# An antibody Fv against a Thermosporothrix head-tail adaptor protein

The surface covered by this antibody ran from the target's N-terminal tail, along a largely hydrophobic helix, and across neighbouring strands to a polar loop. The target was the head-tail adaptor protein from Thermosporothrix, possibly a single domain of it. All structures and binding effects described here were computed, and none was measured.

Target sequence: MTIISDEDLQAFSDLATELALKDMCDVLRETRTPDGQGGTEITWTVVATVPCALIDSGQSPQEVVIAERLQGKTLKRLLVPRLTDIRGADRLRINGITYKVIDLYDPTSYEVLRRVAVEQLA

Starting Fv: VH: EVKLQESGAELVKPGASVKLSCKASGYTFTHYYMDWVKQRPGQGLEWIGNIYPRNGKTNYNEKFKNKATLTVDTSSSTAYMQLSSLTSDDSAVYYCARSWTTSPDSQYKSMDFWGQGTSVTVSS VL: DIVMTQSQKFMSTSVGDRVSITCKASQNIDVYVSWYQQKPGKSPKPLIYWAELRQTGVPDRFTGSRSGTDFTLTISNVQSEDLADYFCEQSGSSPPTFGAGTKLELK

Predicted structure:
Amino acid sequence: MTIISDEDLQAFSDLATELALKDMCDVLRETRTPDGQGGTEITWTVVATVPCALIDSGQSPQEVVIAERLQGKTLKRLLVPRLTDIRGADRLRINGITYKVIDLYDPTSYEVLRRVAVEQLA
Amino acid sequence: EVKLQESGAELVKPGASVKLSCKASGYTFTHYYMDWVKQRPGQGLEWIGNIYPRNGKTNYNEKFKNKATLTVDTSSSTAYMQLSSLTSDDSAVYYCARSWTTSPDSQYKSMDFWGQGTSVTVSS
Amino acid sequence: DIVMTQSQKFMSTSVGDRVSITCKASQNIDVYVSWYQQKPGKSPKPLIYWAELRQTGVPDRFTGSRSGTDFTLTISNVQSEDLADYFCEQSGSSPPTFGAGTKLELK
Repeated sequence: MTIISDEDLQAFSDLATELALKDMCDVLRETRTPDGQGGTEITWTVVATVPCALIDSGQSPQEVVIAERLQGKTLKRLLVPRLTDIRGADRLRINGITYKVIDLYDPTSYEVLRRVAVEQLA
Repeated sequence: EVKLQESGAELVKPGASVKLSCKASGYTFTHYYMDWVKQRPGQGLEWIGNIYPRNGKTNYNEKFKNKATLTVDTSSSTAYMQLSSLTSDDSAVYYCARSWTTSPDSQYKSMDFWGQGTSVTVSS
Repeated sequence: DIVMTQSQKFMSTSVGDRVSITCKASQNIDVYVSWYQQKPGKSPKPLIYWAELRQTGVPDRFTGSRSGTDFTLTISNVQSEDLADYFCEQSGSSPPTFGAGTKLELK
């Protein structure tokens, strides 16, 4: 077992974010507001903008399973700062391109960046 | 501006010890790992180990754990590597390199800045 | 230890060509490969991390890619200053290990 404090993990995350995450990601979240007629209006609002890097997917066990579900659609790995609040229903916009969240990897070790499996929508 | 200034060339006798230094400037010394790498002609590059200056924690390549000792002096922003019981196989260029990580327990490291190297020659 | 194999020790090219340098990992290391350029008498210069991302200041004619455990550094539009040794490094499993290098030469 490695003796790594939360302070050290955050310091590593800050460095990795500064050095490796050179794009910006808008986190778009569905917002429901009353429409005045007993229903709701759905809008997508930017709830956060964070540094990111988008790479082709790796070969983690999780990614192999996800790739089988996609059948010909391109899976990408998005990296964002540790503790970034991204939820399964969010949309992600990077350099004008919108992505759908496919999976929110569960960390099983000391990871200083959050990984998200994504698929391009448009 | 990031700089890693390594100590000068060493000519040493077999069986002796040598202590190499790597003085860092232009960044927060305690926030990055300092890695050491050996380069010999025909043998390529070999990772020796690293040290995290904030807490002094070391990781060694098993091959070098009885050869190299890594230390730091945070007050002078200097990393050290001592090589003991020198033999001709220890003749090489030794680099320090800072690294950052996405998995601090042993993996997912990137060495993004390297020192100029220190030549060690063990003559018999 | 993970073995990183660069099967070609030398590659000959001409200015303006496209060249691909390959590196094979002995087991799955995910995306955790870096590429370095080294010129005689100089320390290694980082080019690529995480298999495909360029270090700051590296020209976009340098690209990295991965297919399984096969990793490729591609140099498009080779320039005379690109003639150097190129090394891969894996950091997906401890200890980090390096390929033996590929020397890029003019024809």

Numbering is sequential along each chain, and antibody residues are marked heavy or light. Initially, the heavy chain covered the helix around target Phe12, Leu15 and Leu19, while the light chain reached from target Ala20 to Ile55, Gln59 and Arg77. Each step made substitutions in the running best and was compared with it.

## Step 1: heavy Thr101Ser + heavy Pro104Arg + light Tyr32Phe

In CDR-H3, heavy Thr101 lay against target Phe12, and heavy Pro104 against target Ile4, Phe12 and Tyr110. Light Tyr32 grazed target Arg77. The variant was inferior by the score. The arginine gained backbone hydrogen bonds and a salt bridge to target Asp6, but both heavy positions loosened their hold on target Phe12, which may have outweighed those gains.

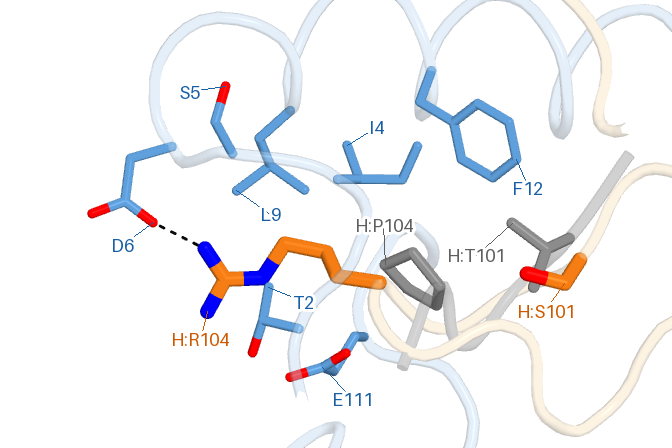
Heavy Pro104Arg + Thr101Ser near target Ile4, Asp6 and Phe12, with old side chains gray, new ones orange and target residues blue. These views use one predicted model apiece and draw its polar contacts as dashes; the text counts only contacts that most of the models share.

## Step 2: heavy Tyr32Leu + heavy Pro104Arg + heavy Lys109Ile

Heavy Tyr32 in CDR-H1 covered target Leu15 and Leu19, heavy Pro104 sat among target Ile4, Phe12 and Tyr110, and heavy Lys109 had no lasting contact. This combination proved superior by the score and became the running best. The leucine kept target Leu15, the isoleucine made no steady contact, and the arginine lay along target Ile4, Leu9 and Tyr110, hydrogen-bonding to the backbone of target Ile4 and Ser109. No single substitution could be credited.

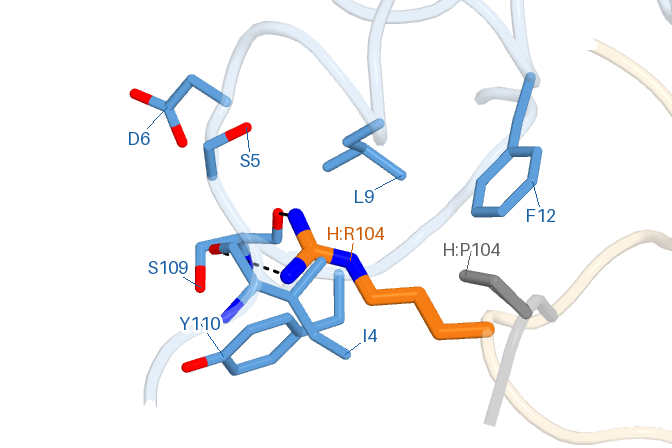
Heavy Pro104Arg beside target Ile4, Leu9, Ser109 and Tyr110.

## Step 3: heavy Arg54Asn + heavy Asp112Tyr + light Tyr32Leu

Heavy Arg54 in CDR-H2 formed a salt bridge with target Asp8, while heavy Asp112 and light Tyr32 only brushed target Leu19 and Arg77, respectively. By the score, the result was inferior. The new tyrosine packed against target Leu19, but the asparagine offered target Asp8 just a neutral hydrogen bond. Giving up the charge pair was one plausible cost.

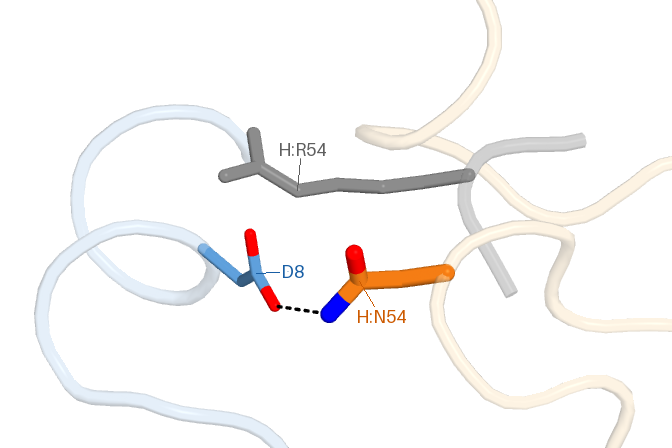
Heavy Arg54Asn next to target Asp8.

## Step 4: heavy Leu32Gln + light Asp30Ala + light Tyr32Ser

Heavy Leu32 rested on target Leu15. In CDR-L1, light Asp30 paired with target Arg77 and hydrogen-bonded to the backbone of target Gln59, close to the like-charged target Glu63; light Tyr32 skimmed the same arginine. The variant was far inferior by the score, and no reliable complex was predicted. Removing a salt bridge while making a hydrophobic contact polar could have weakened both ends of the interface.

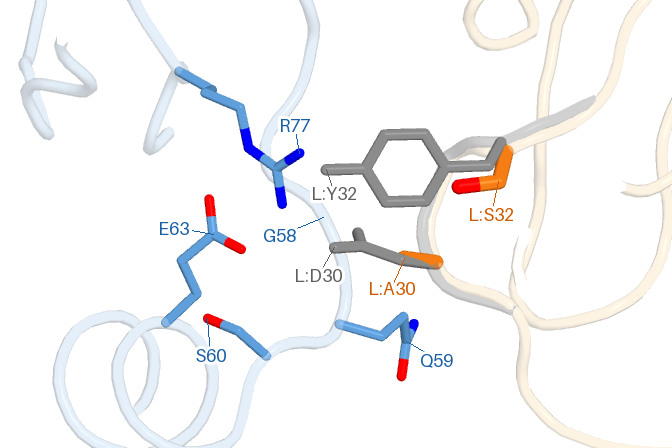
Light Asp30Ala + Tyr32Ser, laid onto the earlier pose, near target Gln59, Glu63 and Arg77.

## Step 5: heavy Tyr52Gln + light Asp30Val + light Tyr32Ala

Heavy Tyr52 in CDR-H2 packed against target Phe12, and the two light residues faced target Arg77, the aspartate as its charge partner. The score placed this design far inferior to the running best. Its binding mode was uncertain, perhaps because an aromatic contact and a salt bridge were removed together.

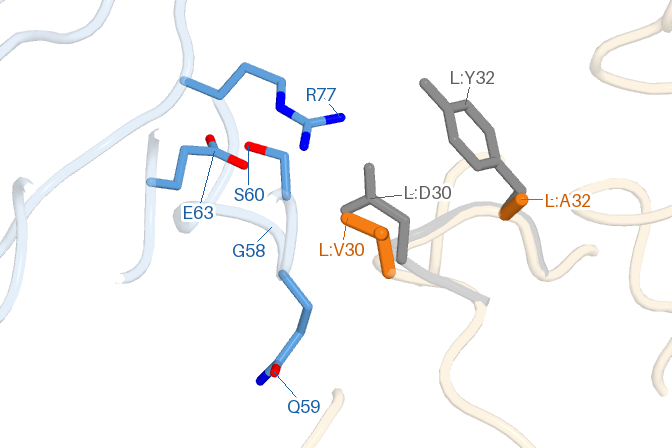
Light Asp30Val + Tyr32Ala, superposed on the earlier pose, beside target Gln59 and Arg77.

## Step 6: heavy Tyr52Phe + heavy Arg54Trp + light Tyr49Thr

Heavy Tyr52 and Arg54 engaged target Phe12 and Asp8, respectively. Light Tyr49, a framework residue, lay on target Ala20 and hydrogen-bonded to its backbone. The outcome was far inferior by the score, with no dependable pose. Tryptophan cannot balance an aspartate's charge, and threonine probably lacked the tyrosine's reach, though neither effect was isolated.

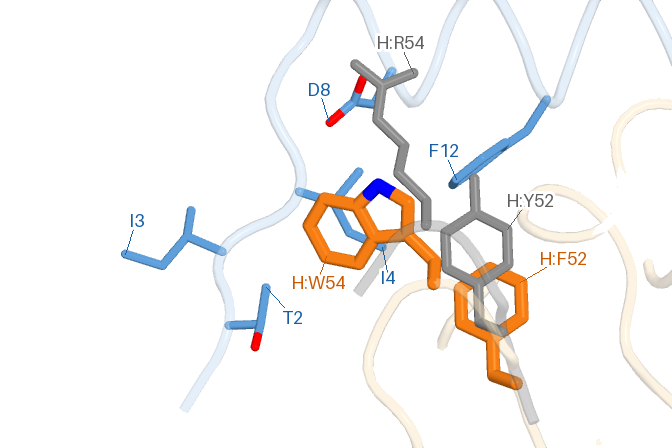
Heavy Arg54Trp + Tyr52Phe near target Ile4, Asp8 and Phe12.

## Step 7: light Thr56Tyr

Light Thr56 in CDR-L2 hydrogen-bonded to target Lys22. Tyrosine here was inferior by the score. It scarcely reached the lysine, probably because the long ring could not put its hydroxyl where threonine had held one.

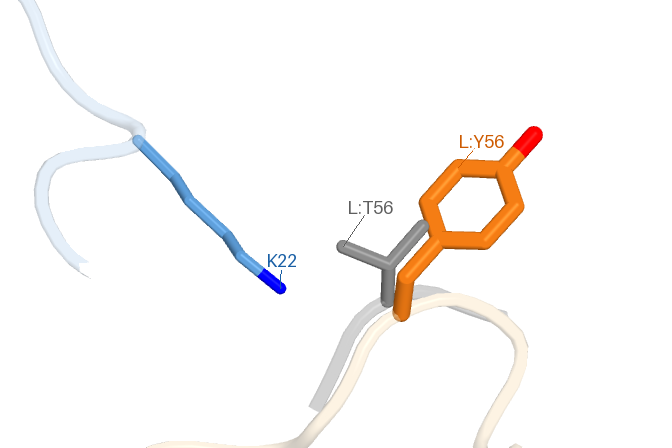
Light Thr56Tyr beside target Lys22.

## Step 8: heavy Asp112Trp

Heavy Asp112, at the base of CDR-H3, made only glancing contact with target Leu19. The substitution gave a design inferior by the score. The new ring packed against that leucine, but heavy Trp100 lost its own contact with it. As with tyrosine in step 3, an aromatic residue here brought no net benefit, possibly because the aspartate helped support the loop.

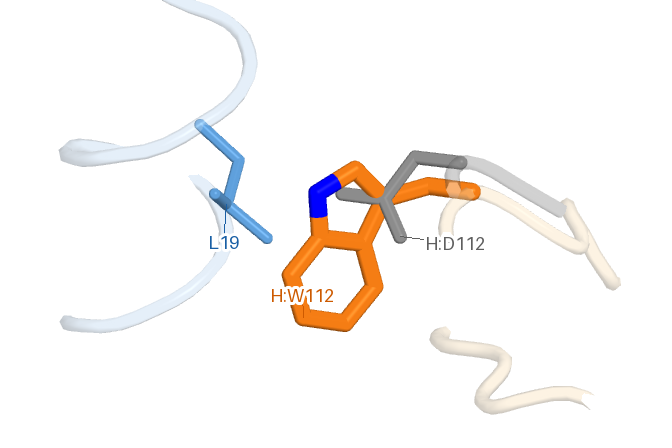
Heavy Asp112Trp next to target Leu19.

## Step 9: heavy Tyr52Ile + heavy Ser103Arg + light Trp50Tyr

Heavy Tyr52 lay on target Phe12, heavy Ser103 grazed target Val112, and light Trp50 in CDR-L2 spanned target Ala20, Leu21, Leu79 and Leu113. By the score this variant was far inferior, and it could not be placed with confidence. Tyrosine may have been too small for that broad hydrophobic patch, but either heavy substitution could also have been responsible.

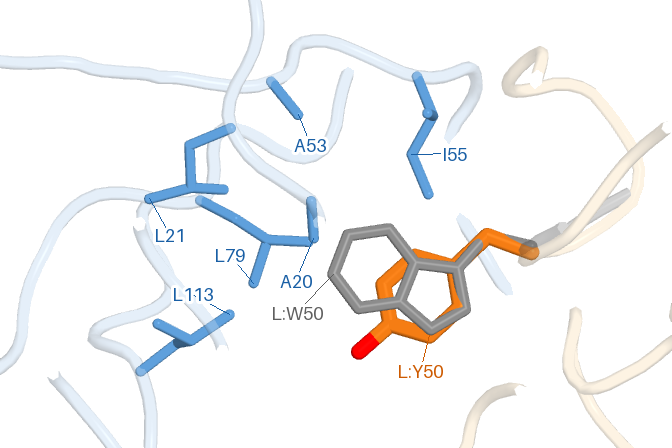
Light Trp50Tyr, laid onto the earlier pose, among target Ala20, Leu21, Leu79 and Leu113.

## Step 10: light Gly92Tyr

Light Gly92 in CDR-L3 had no steady contact with the target. Its replacement was superior by the score and was carried forward. The tyrosine made no steady contact either, although heavy Thr102 gained packing against target Leu113. The effect was presumably indirect, perhaps through support of the neighbouring CDR-H3.

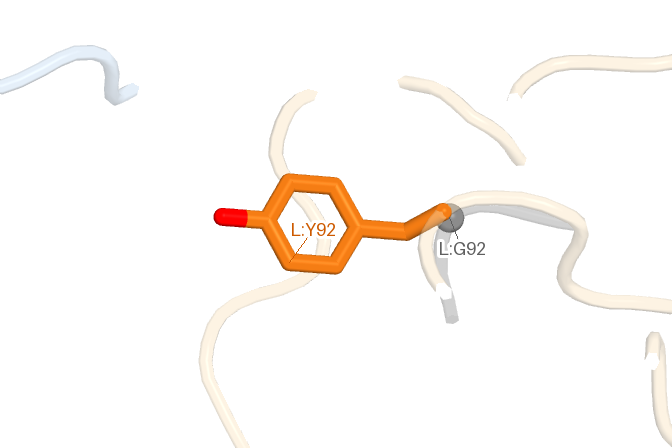
Light Gly92Tyr, with no target residue close enough to be drawn.

## Step 11: light Asn28Leu + light Asp30His + light Glu52Arg

Light Asn28 and Asp30 both hydrogen-bonded to the backbone of target Gln59, and the aspartate also paired with target Arg77. Light Glu52 lay on target Ile55 and bonded to the backbone of target Asp56, despite their like charges. The design came out far inferior by the score, without a credible pose. Any relief of repulsion was probably outweighed by disruption of this polar network.

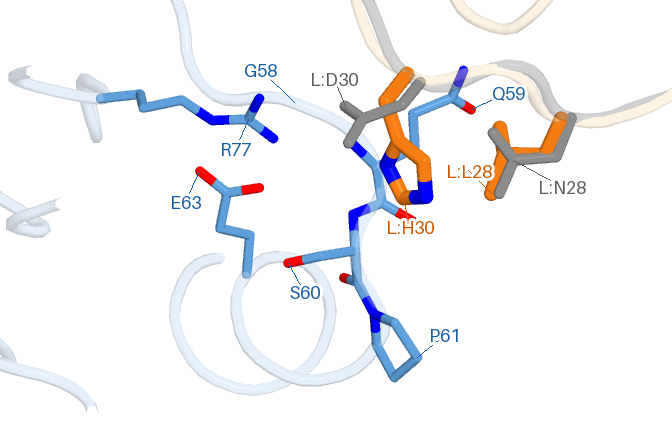
Light Asp30His + Asn28Leu, superposed on the earlier pose, near target Gln59, Glu63 and Arg77.

## Step 12: light Tyr32Phe

Light Tyr32 sat at the fringe of target Arg77. Removing its hydroxyl left the design about level by the score, and the running best was retained. Phenylalanine only brushed target Arg77 and Tyr110, suggesting that the hydroxyl had contributed little.

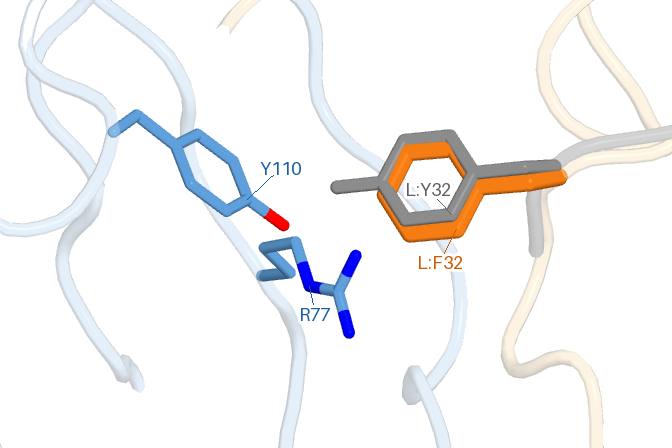
Light Tyr32Phe near target Arg77 and Tyr110.

## Step 13: light Asp30Leu

Light Asp30 touched target Gly58, bonded to the backbone of target Gln59 and paired with target Arg77, with target Glu63 nearby. Leucine was far inferior by the score, and the predicted complex became unreliable. This single substitution isolated the position: a similarly sized side chain without the carboxylate did not suffice. The aspartate's polar contacts apparently mattered more than repulsion from the glutamate.

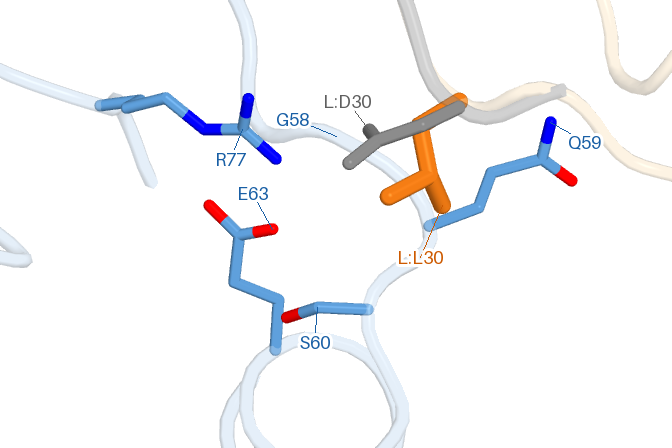
Light Asp30Leu, laid onto the earlier pose, beside target Gly58, Gln59, Glu63 and Arg77.

## Step 14: light Asp30Asn + light Val31Trp + light Thr56Asp

Light Asp30 held target Gln59 and Arg77, light Val31 packed against target Ile55, and light Thr56 bonded to target Lys22. The three together were far inferior by the score and yielded no trustworthy pose. Asparagine keeps aspartate's shape without its charge, so the result fitted a need for the salt bridge, although crowding by tryptophan or the loss of the threonine might also explain it.

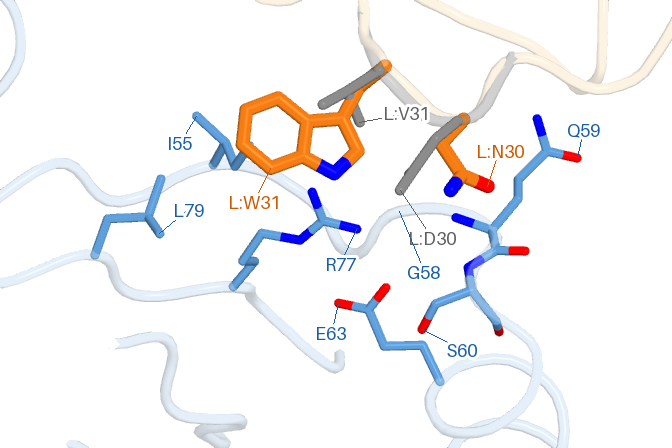
Light Val31Trp + Asp30Asn, superposed on the earlier pose, near target Ile55, Gln59 and Arg77.

## Step 15: heavy Arg104Pro

Heavy Arg104 by now touched target Ile4, Leu9 and Tyr110, bonded to the backbone of target Ile4 and Ser109, and paired with target Asp6. Restoring proline was roughly neutral by the score, so arginine stayed. Proline packed only against target Ile4. The arginine's many contacts thus seemed to add little overall, perhaps because ordering a flexible, charged side chain has its own cost.

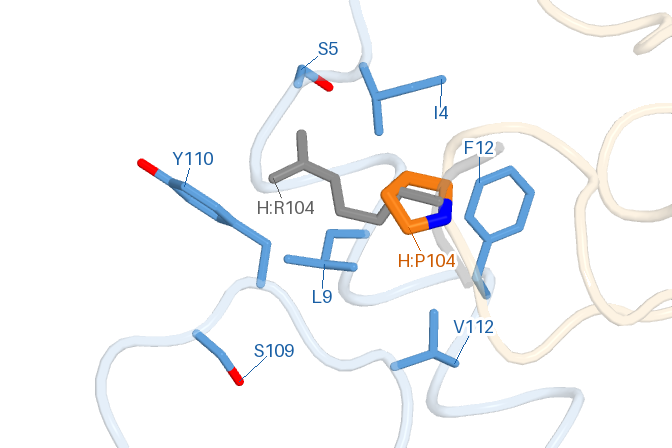
Heavy Arg104Pro near target Ile4, Leu9, Ser109 and Tyr110.

## Step 16: heavy Lys57Val + heavy Thr102Lys + light Tyr32Trp

Heavy Thr102 packed against target Leu113, whereas heavy Lys57 and light Tyr32 merely skimmed target Thr2 and Arg77, respectively. The score marked this variant as far inferior. Valine and tryptophan remained marginal, the new lysine found no steady partner, and heavy Arg104 lost its salt bridge and its packing on target Ile4. A long, charged residue facing a hydrophobic patch may have unsettled CDR-H3.

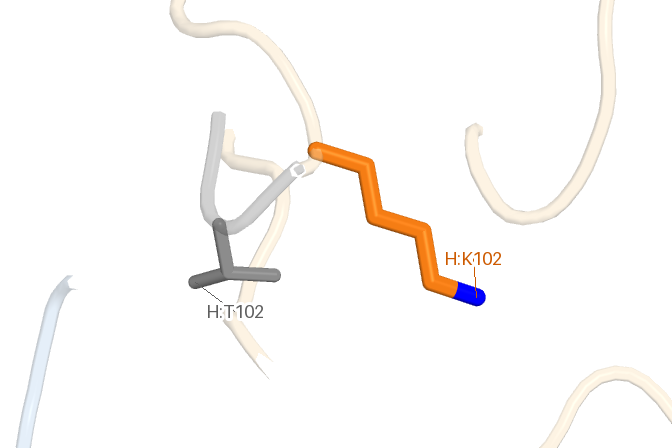
Heavy Thr102Lys, with the old binder laid onto the new pose and no target residue close enough to be drawn.

## Step 17: heavy Thr101Ser + heavy Ser106Gly + light Tyr32Phe

Heavy Thr101 lay against target Phe12, heavy Ser106 had no lasting contact, and light Tyr32 grazed target Arg77. This design was superior by the score and became the running best. The new residues made faint contacts at most, but heavy Lys57 gained a hydrogen bond to the backbone of target Thr2, and heavy Arg98 packed against target Leu19. Glycine may have let CDR-H3 settle differently, though it was never tested alone. The other two substitutions had appeared in the inferior step 1, so their setting seemed to matter.

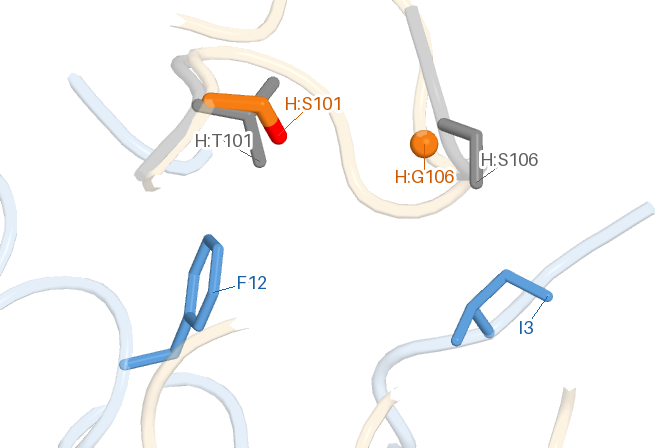
Heavy Thr101Ser + Ser106Gly near target Ile3 and Phe12.

## The final design

The best design overall came from step 17 and carried heavy Tyr32Leu + Thr101Ser + Pro104Arg + Ser106Gly + Lys109Ile with light Tyr32Phe + Gly92Tyr. It was far superior to the start by the score, and its interface was predicted with confidence.

Final Fv: VH: EVKLQESGAELVKPGASVKLSCKASGYTFTHLYMDWVKQRPGQGLEWIGNIYPRNGKTNYNEKFKNKATLTVDTSSSTAYMQLSSLTSDDSAVYYCARSWSTSRDGQYISMDFWGQGTSVTVSS VL: DIVMTQSQKFMSTSVGDRVSITCKASQNIDVFVSWYQQKPGKSPKPLIYWAELRQTGVPDRFTGSRSGTDFTLTISNVQSEDLADYFCEQSYSSPPTFGAGTKLELK

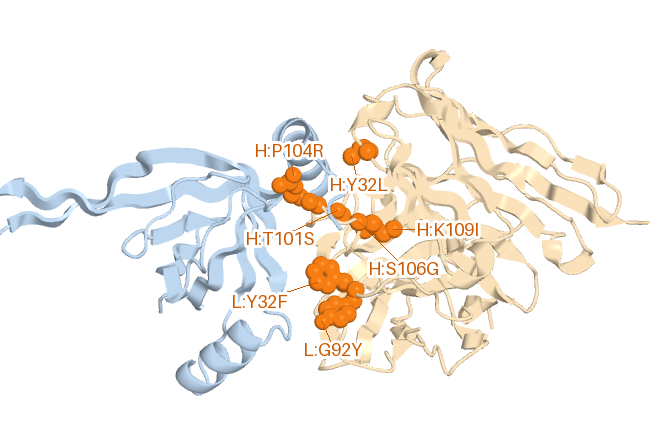
The whole final complex, with the target pale blue, the binder pale orange and side chains that differ from the start as orange spheres.

## What this target wants from a binder

The predictions favored broad hydrophobic cover: aromatic heavy Tyr33 and Tyr52 over target Ile3, Ile4 and Phe12, heavy Leu32 and Trp100 along the helix, and light Trp50 across target Ala20, Leu21, Ile55, Leu79 and Leu113.

Around that cover they favored well-placed polar groups. The clearest was the carboxylate of light Asp30 at target Arg77 and Gln59, since every variant lacking it lost a reliable pose. The small hydroxyl side chain of light Thr56 suited target Lys22. A positive charge from heavy Arg54 at target Asp8, and backbone hydrogen bonds from light Tyr49 and Glu52, also looked worth keeping, though these were changed only in combinations.

Heavy position 104 accepted proline or arginine, light position 32 accepted tyrosine or phenylalanine, and tyrosine at light position 92 helped without a steady target contact. The predictions argued against removing light Asp30, placing aromatic bulk at light position 56 or heavy position 112, and, less certainly, putting lysine at heavy position 102.